The target is a bacterial Rrf2 family transcriptional regulator.

Target sequence: MKISARGRYAVRGMLDVALNSRNFPTPLADISLRQAITISNLEQLFAKLRRAGLVRSVRGPGGGYFLAKAPHEITIADILRAVEEPLAPQAKTTDGEQEVAPGQRIDDLLIDVLWSRLTEQIRLMLESITLQDLVDEWEKSEPPGFIEHRYLFNI

Starting minibinder: EEDIDFDNMTFEEFEEYMREYYGEEYKNLGPEEKFEAYRKVMEHRIRARAKAKGVEPDVEAEWEKIIQ

Computed backbone of the complex, before any changes:
């Protein structure tokens, strides 16, 4: 199971805000340059993140985004749900069709049970990981240059 | 949606981006400061790519490829 580009961009954008918005809001243009995500994609994602109450915006020159909650209050599942990333594969069933060949229906039932159990475990895992966990992991990997580059104009 | 190659922007493409999204903040920089901003951005992209690959970057060598 892969998280889509949409889901990865949303998590990366949120992490960027968590790392760079302590005293000033983070503009989408800064996130765009740091993360190599287009402004158009970020606008779509951040509109959804704002509607979900995960970020708040500041308008005007010098504006951008802050987190609306502490990073430890935001799970990865929250972020993925906010941008409508499916947390699990959806089984496609044909609802009006009741024809059952031996083996095929049994195999479908076993696959459905397996996927349901897998889906639940993935959901529980994503609900247990917070944005703060990612911040902590990023800081352990040592390049604080991500933070030091948030203002590109050091002048 | 424009296909910007953030990892290989020319200085002219960088300037167009900066004028679009930073406006007067960028315009008020002097010429040396504008090019230094470009170098800082491209060095960040170089380091980000190297980190994604799990290697140590040769930042100066990669920078020289960009400005050729």
């Amino acid at each position: 199971m892969k998280i889509s580009a949409r889901g990865r961009y949303a998590v990366r954008g949120m992490l960027d805000v968590a790392l760079n918005s302590r005293n000033f809001p983070t503009p989408l243009a800064d996130i765009s340059l740091r993360q190599a995500i287009t402004i158009s994609n970020l606008e779509q994602l951040f509109a959804k993140l704002r509607r979900a109450g995960l970020v708040r915006s500041v308008r005007g020159p010098g504006g951008g985004y802050f987190l609306a909650k502490a990073p430890h209050e935001i799970t990865i599942a929250d972020i993925l749900r906010a941008v409508e990333e499916p947390l699990a594969p959806q089984a496609k069933t044909t609802d009006g069709e009741q024809e059952v060949a031996p083996g095929q229906r049994i195999d479908d039932l076993l696959i459905d049970v397996l996927w349901s159990r897998l889906t639940e475990q993935i959901r529980l895992m994503l609900e247990s990981i917070t944005l703060q966990d990612l911040v902590d992991e990023w800081e352990k990997s040592e390049p604080p240059g991500f933070i030091e580059h948030r203002y590109l104009f050091n002048i | 949606e424009e296909d910007i190659d953030f990892d290989n922007m020319t200085f002219e493409e960088f300037e167009e981006y900066m004028r679009e999204y930073y406006g007067e903040e960028y315009k008020n920089l002097g010429p040396e400061e504008k090019f230094e901003a470009y170098r800082k951005v491209m060095e960040h992209r170089i380091r980000a790519r190297a980190k994604a690959k799990g290697v140590e970057p040769d930042v100066e060598a990669e920078w020289e490829k960009i400005i050729q």

All the structures and binding calls here come from prediction rather than measurement.

The first candidate is Y21L. The binder's Tyr21, in helix 1, rests against the target's Ile39. Predicted call: binding drops sharply. The model can no longer place the binder with confidence, so there are no new contacts to read. Leucine may be too short to do tyrosine's job in this setting.

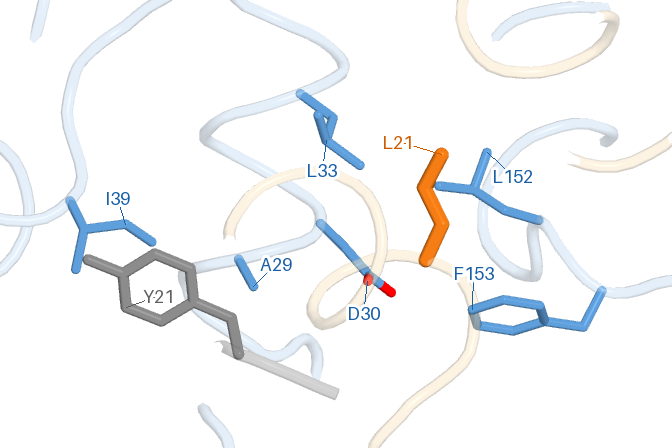
Y21L laid onto the starting pose near target Ala29, Leu33 and Ile39, with the old side chain gray, the new one orange and target residues blue. Dashes in these pictures mark polar contacts in a single prediction; the discussion ignores those that don't recur across predictions.

E33N/R45T changes helix 3, where the binder's Glu33 has no steady contact and Arg45 hydrogen-bonds to the backbone of target Arg34. This variant is predicted to be a weaker binder than the starting design. No reliable pose emerges. Threonine probably cannot reach that backbone, though either mutation could be responsible.

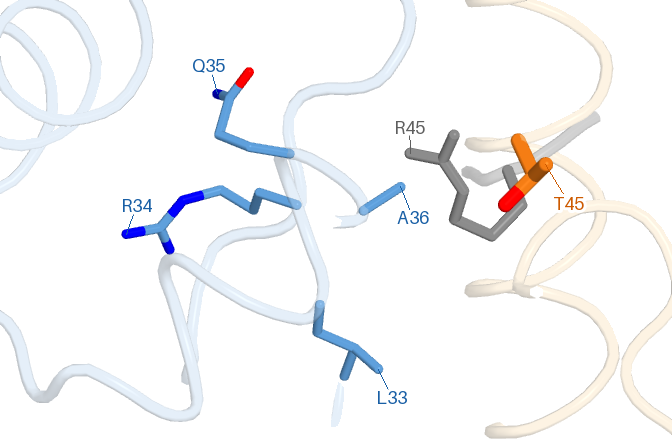
R45T beside target Leu33, Arg34 and Gln35.

Y22L replaces a helix 1 tyrosine that lies against target Ala29, Leu33 and Phe153 and hydrogen-bonds to both the side chain and backbone of Asp30. Incorporating it is expected to reduce affinity greatly. The binder's placement becomes uncertain, plausibly because leucine offers neither the broad ring nor the hydroxyl.

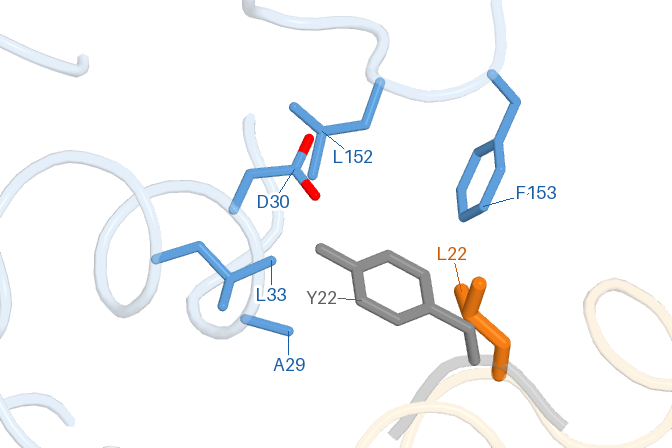
Y22L overlaid on the starting pose, near target Ala29, Asp30, Leu33 and Phe153.

Next is F6L/K51R. The binder's Phe6, in the N-terminal loop, covers target Leu33, Ala36, Ile37 and Thr38, while Lys51 in helix 3 touches Trp138 and hydrogen-bonds to Ser141. The predicted call is little change in binding, so the starting design remains the incumbent. Leu6 keeps Ala36 and Ile37, and Arg51 keeps Trp138, which suggests that partial coverage is enough here.

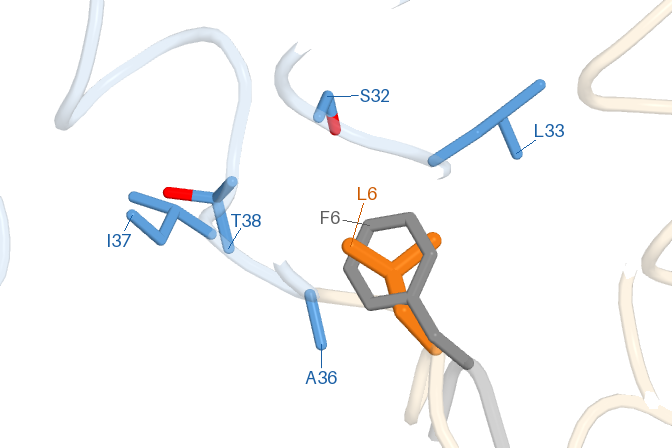
F6L with target Leu33, Ala36, Ile37 and Thr38.

In M18V/H44Y, the binder gives up Met18, which touches target Phe153, and His44, which sits against Arg34 and Phe146 and hydrogen-bonds to the Arg34 backbone. The variant is modelled as a much weaker binder, and it has no trustworthy pose. Valine may fall short of Phe153, or tyrosine may crowd the histidine's site.

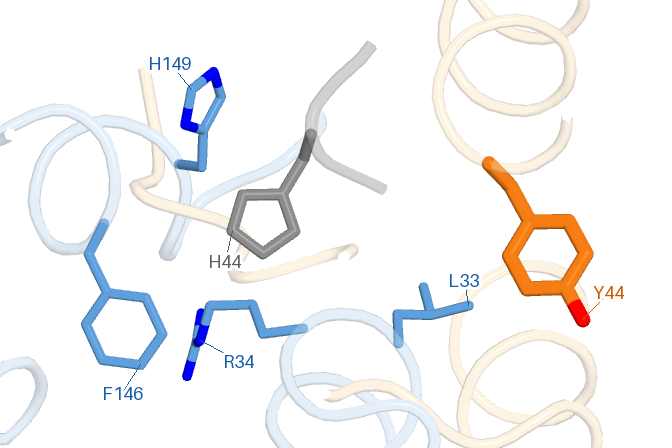
H44Y superimposed on the starting pose, near target Arg34 and Phe146.

A48Y puts a large ring in helix 3, where the binder's Ala48 makes no steady contact. Incorporating it is predicted to boost affinity, and it becomes the incumbent. Tyr48 only grazes target Arg12 and Gln35, while the binder's His44 gains a hydrogen bond to the backbone of target Gly145. The ring's own contacts hardly explain the gain, so it may help by adjusting how the helix sits.

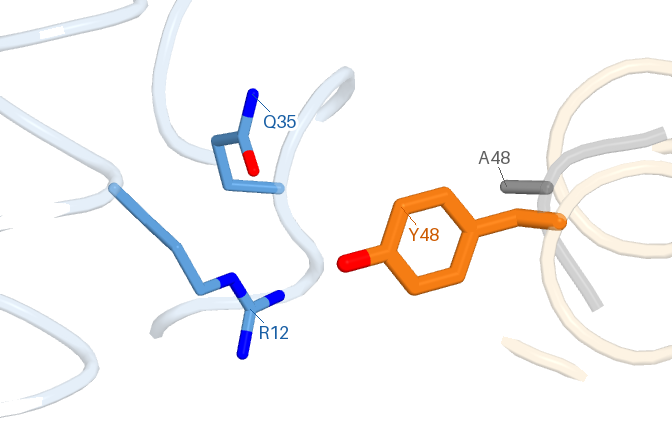
A48Y near target Arg12 and Gln35.

E2D/F6K alters the N-terminal loop, where the binder's Glu2 brushes target Thr38 and Phe6 covers Leu33 and the stretch from Ala36 to Thr38. Predicted call: reduced binding. The model finds no convincing arrangement. Since leucine is tolerated at position 6, a charge on this largely nonpolar patch is a reasonable suspect, although Asp2 may contribute.

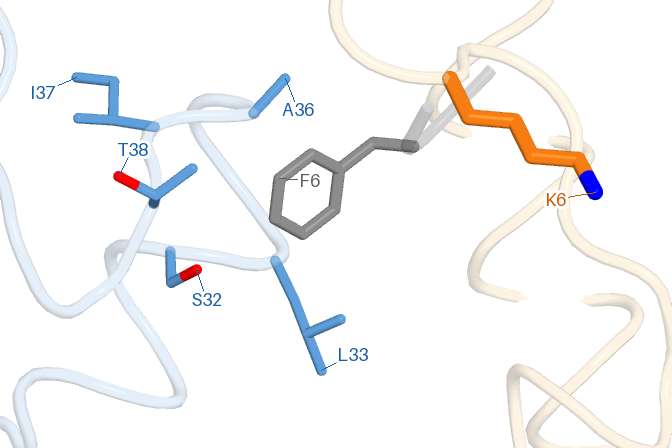
F6K placed on the incumbent's pose, near target Leu33, Ala36, Ile37 and Thr38.

With E1R/V41T, the residues replaced are the binder's Glu1, which touches and hydrogen-bonds to target Ser40, and Val41 in helix 3, which contacts Leu33 and Ile147. The variant is predicted to bind about as well as the incumbent and is not kept. Arg1 holds on to Ser40 despite the charge reversal, and Thr41, shaped much like valine, keeps Leu33 but loses Ile147. The binder's Tyr21 gains target Ala29, while its Tyr22 and Glu25 let go of His149, so the rearrangement seems to cost little overall.

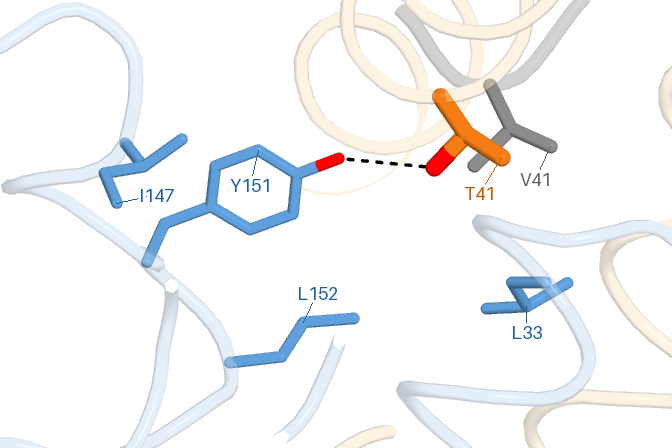
V41T with target Leu33 and Ile147.

Y17L/Y21L swaps tyrosines on neighboring turns of helix 1. The binder's Tyr17 hydrogen-bonds to target Ser32 and the Ala29 backbone and touches Leu33 and Ile39, while Tyr21 leans on Ile39. Incorporating the pair is expected to raise affinity, making this the new incumbent.

The pose shifts. Leu17 has no steady contact, and Leu21 takes over the patch of target Ala29, Ser32, Leu33 and Ile39. In the binder's loop, Glu2 reaches target Ala36 and Asp3 reaches Tyr9, while Phe6 loses Ile37 and Thr38. Y21L alone is predicted to be very damaging, so the likely explanation is that removing Tyr17 makes room for Leu21 to settle in. Y17L is never tested alone.

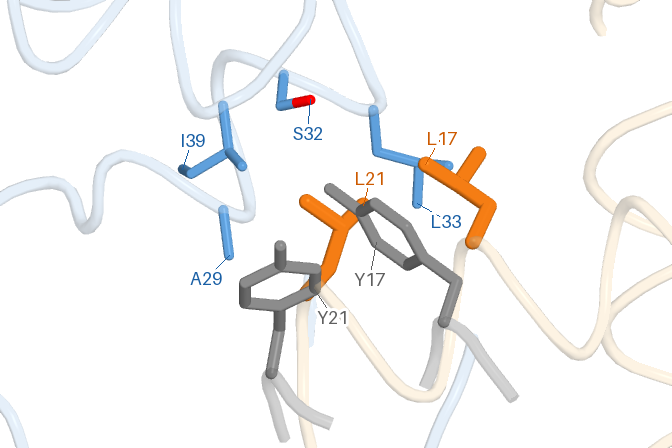
Y17L and Y21L with target Ala29, Ser32, Leu33 and Ile39.

Now take D3T/K51H. The binder's Asp3 touches target Tyr9, Ile37 and Thr38 and forms hydrogen bonds with Tyr9, Ala36, Thr38 and Asn41. Its Lys51 now bonds to the backbones of target Ser141 and Glu142 and touches Pro144. The predicted call is enhanced binding, and both mutations are carried forward.

Thr3 keeps only its contact with Tyr9, but the binder's Glu1 and Glu2 now use their backbones to hydrogen-bond to target Thr38. His51 bonds to Ser141 and lies against Pro143 and Pro144. A better-seated loop or a flat ring against the prolines could each account for the gain.

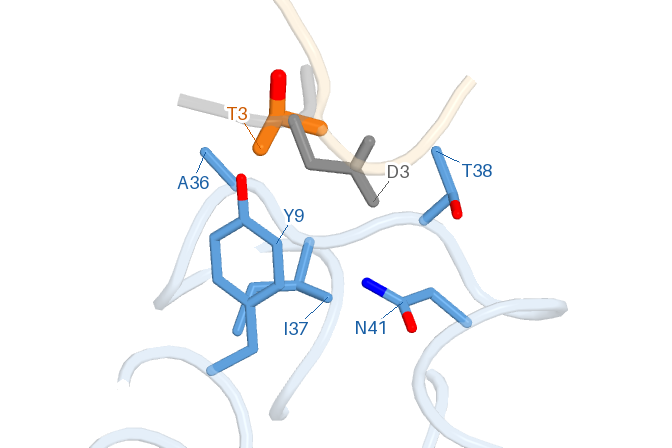
D3T among target Tyr9, Ala36, Ile37, Thr38 and Asn41.

E25I removes a helix 2 glutamate that hydrogen-bonds to target His149 and touches both it and Phe153. This variant is modelled as about equal to the incumbent in binding, and Glu25 stays. Ile25 retains only Phe153, while the binder's Lys40 picks up target Leu152. The bond to His149 appears dispensable.

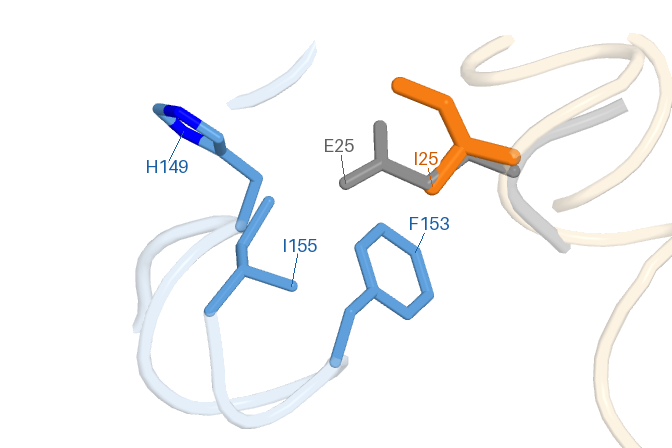
E25I near target His149 and Phe153.

In E2S/L21K, the binder's Glu2 starts out against target Tyr9, with its backbone bonded to Thr38 and Asn41, and Leu21 fills the patch around Leu33 and Ile39. Incorporating both mutations is predicted to cut affinity severely. No dependable pose remains. Burying lysine's charge on that greasy surface is the likelier problem, but Ser2 cannot be cleared.

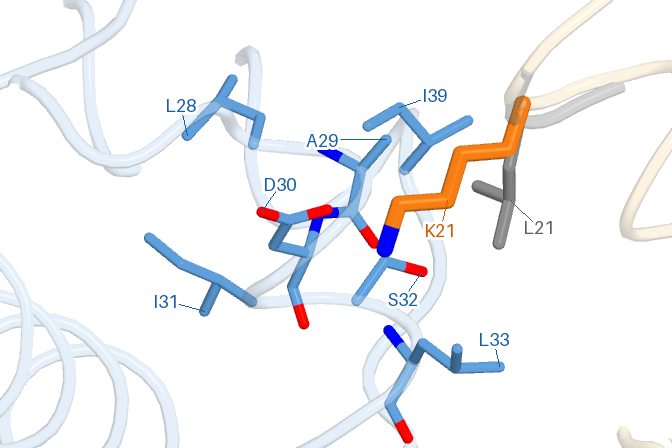
L21K laid onto the incumbent's pose, near target Ala29, Ser32, Leu33 and Ile39.

E2I/Y48Q replaces the same Glu2 along with the binder's Tyr48, which by now rests on target Trp138. Predicted call: far weaker binding. The model cannot settle on a complex. Glutamine gives up an aromatic contact, and branched isoleucine may suit the loop poorly, with no way to divide the blame.

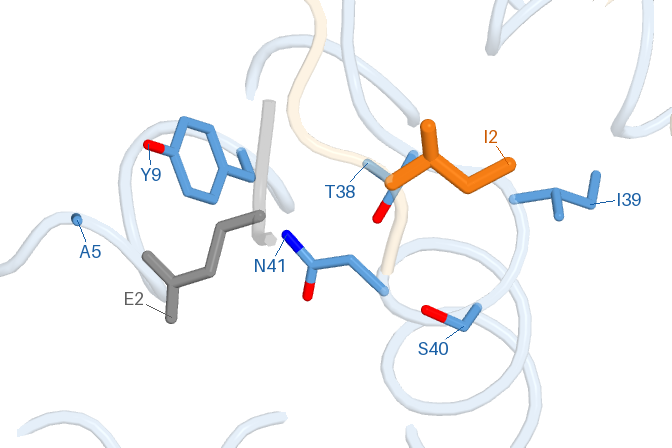
E2I overlaid on the incumbent's pose, near target Tyr9, Thr38 and Asn41.

T3H/Y22N changes the binder's Thr3, which touches target Tyr9, and Tyr22, which contacts Ala29, His149 and Phe153 and hydrogen-bonds to Asp30 and the Ala29 backbone. The variant is expected to bind much more weakly, and its position on the target is unresolved. Together with Y22L, this suggests that neither a smaller polar nor a smaller nonpolar side chain can replace Tyr22, though His3 may also matter.

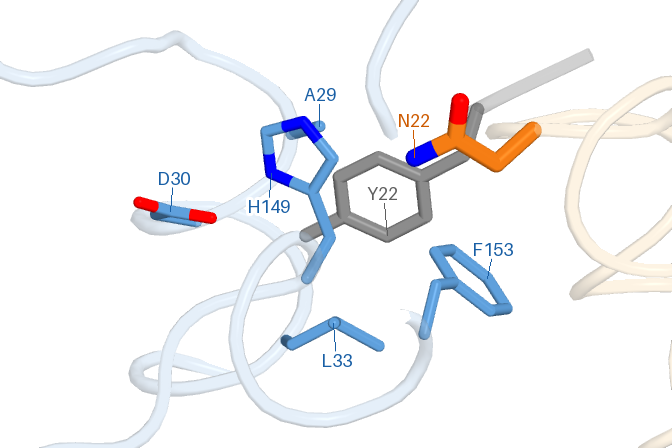
Y22N with target Ala29, Asp30, His149 and Phe153.

E2P/Y48K also acts on the binder's Glu2, with its backbone bonds to target Thr38 and Asn41, and on Tyr48, beside Trp138. Incorporating it is predicted to lower affinity drastically. No credible pose is found. Proline lacks a backbone NH and restricts the loop, while lysine removes the ring, so either could be at fault.

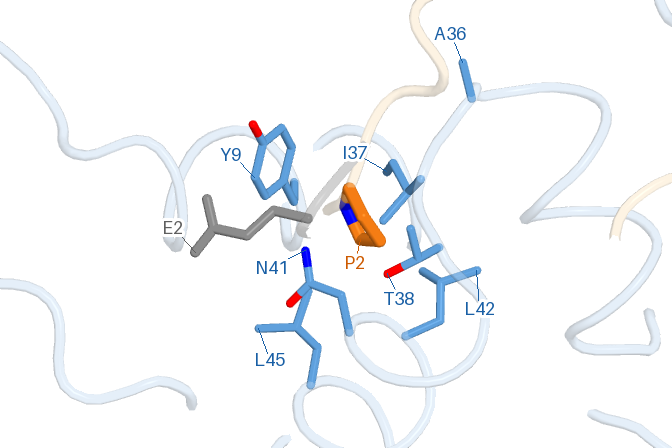
E2P superimposed on the incumbent's pose, near target Tyr9, Thr38 and Asn41.

E2Q makes a single change to that glutamate beside target Tyr9, Thr38 and Asn41. The predicted call is essentially unchanged binding, and the incumbent stands. Gln2 preserves the Tyr9 contact and the backbone bonds, and it also touches Asn41. The negative charge appears unnecessary.

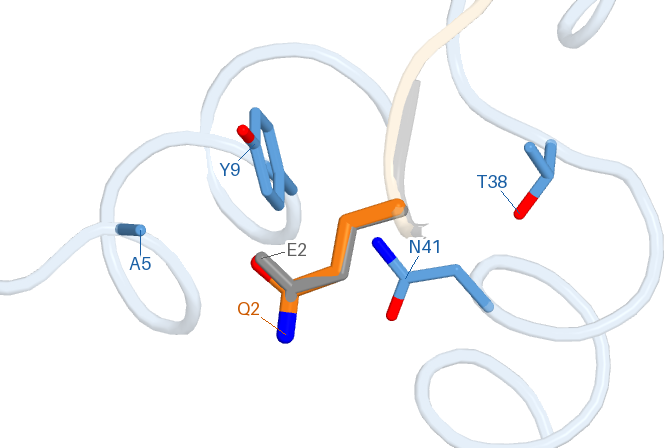
E2Q with target Tyr9, Thr38 and Asn41.

L21Y/H51K restores the starting residues in place of the binder's Leu21, on the Leu33 and Ile39 patch, and His51, beside target Ser141, Pro143 and Pro144. As a variant of the incumbent, it is predicted to be a far weaker binder.

Tyr21 covers the same patch and adds hydrogen bonds to Ser32 and the Ile39 backbone. Lys51 bonds to Trp138, Ser141 and Glu142 but loses Pro143, and the binder's Glu20 loses target Ile39. These contacts don't explain so large a drop, and they show that extra hydrogen bonds need not improve a prediction.

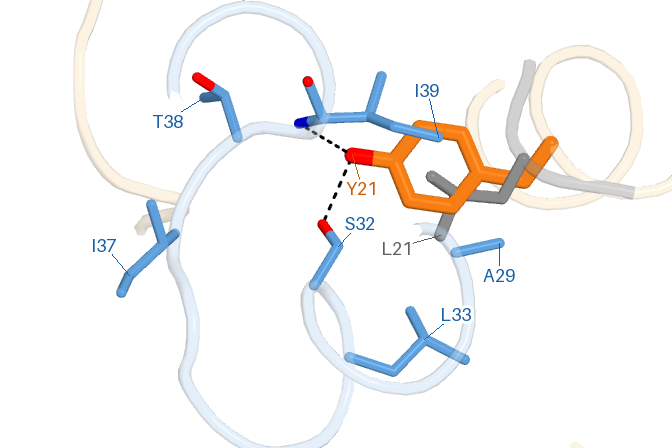
L21Y with target Ala29, Ser32, Leu33 and Ile39.

The best design overall carries D3T/Y17L/Y21L/A48Y/K51H. It is predicted to bind far better than the starting design, with a confidently modelled interface.

Final sequence: EETIDFDNMTFEEFEELMRELYGEEYKNLGPEEKFEAYRKVMEHRIRYRAHAKGVEPDVEAEWEKIIQ

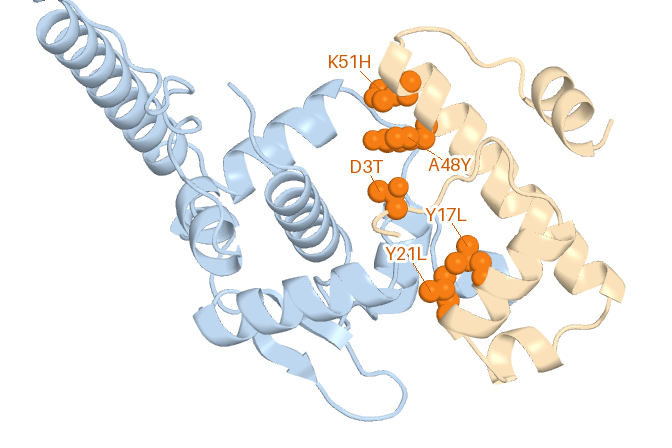
The final complex, with the target pale blue, the binder pale orange and the side chains that differ from the start as orange spheres.

For this target, the predictions favor nonpolar coverage of the surface around Ala29, Leu33 and Ile39. The binder's Leu21 supplies it, but is favored only alongside Leu17, and Phe6 and Val41 add further contact with target Leu33. Binder position 22 is best left as tyrosine, with its ring against target Phe153 and its hydroxyl available to Asp30.

In helix 3, the models favor Tyr48, which ends up against target Trp138, and the retained His44 and Arg45, which bond to the target backbone at Gly145 and Arg34. His51 against target Pro143 and Pro144 is favored in combination with Thr3. The binder's N-terminal loop grips target Ala36 and Thr38 largely through backbone bonds, with glutamate or glutamine at position 2 against Tyr9. Binder positions 1 and 25 look more forgiving.

The main things to avoid are shrinking the binder's Tyr22 and changing Tyr21 to leucine while Tyr17 remains. Lysine at 6 or 21, proline at 2, and glutamine or lysine at 48 also look unfavorable, though each is seen only alongside another mutation.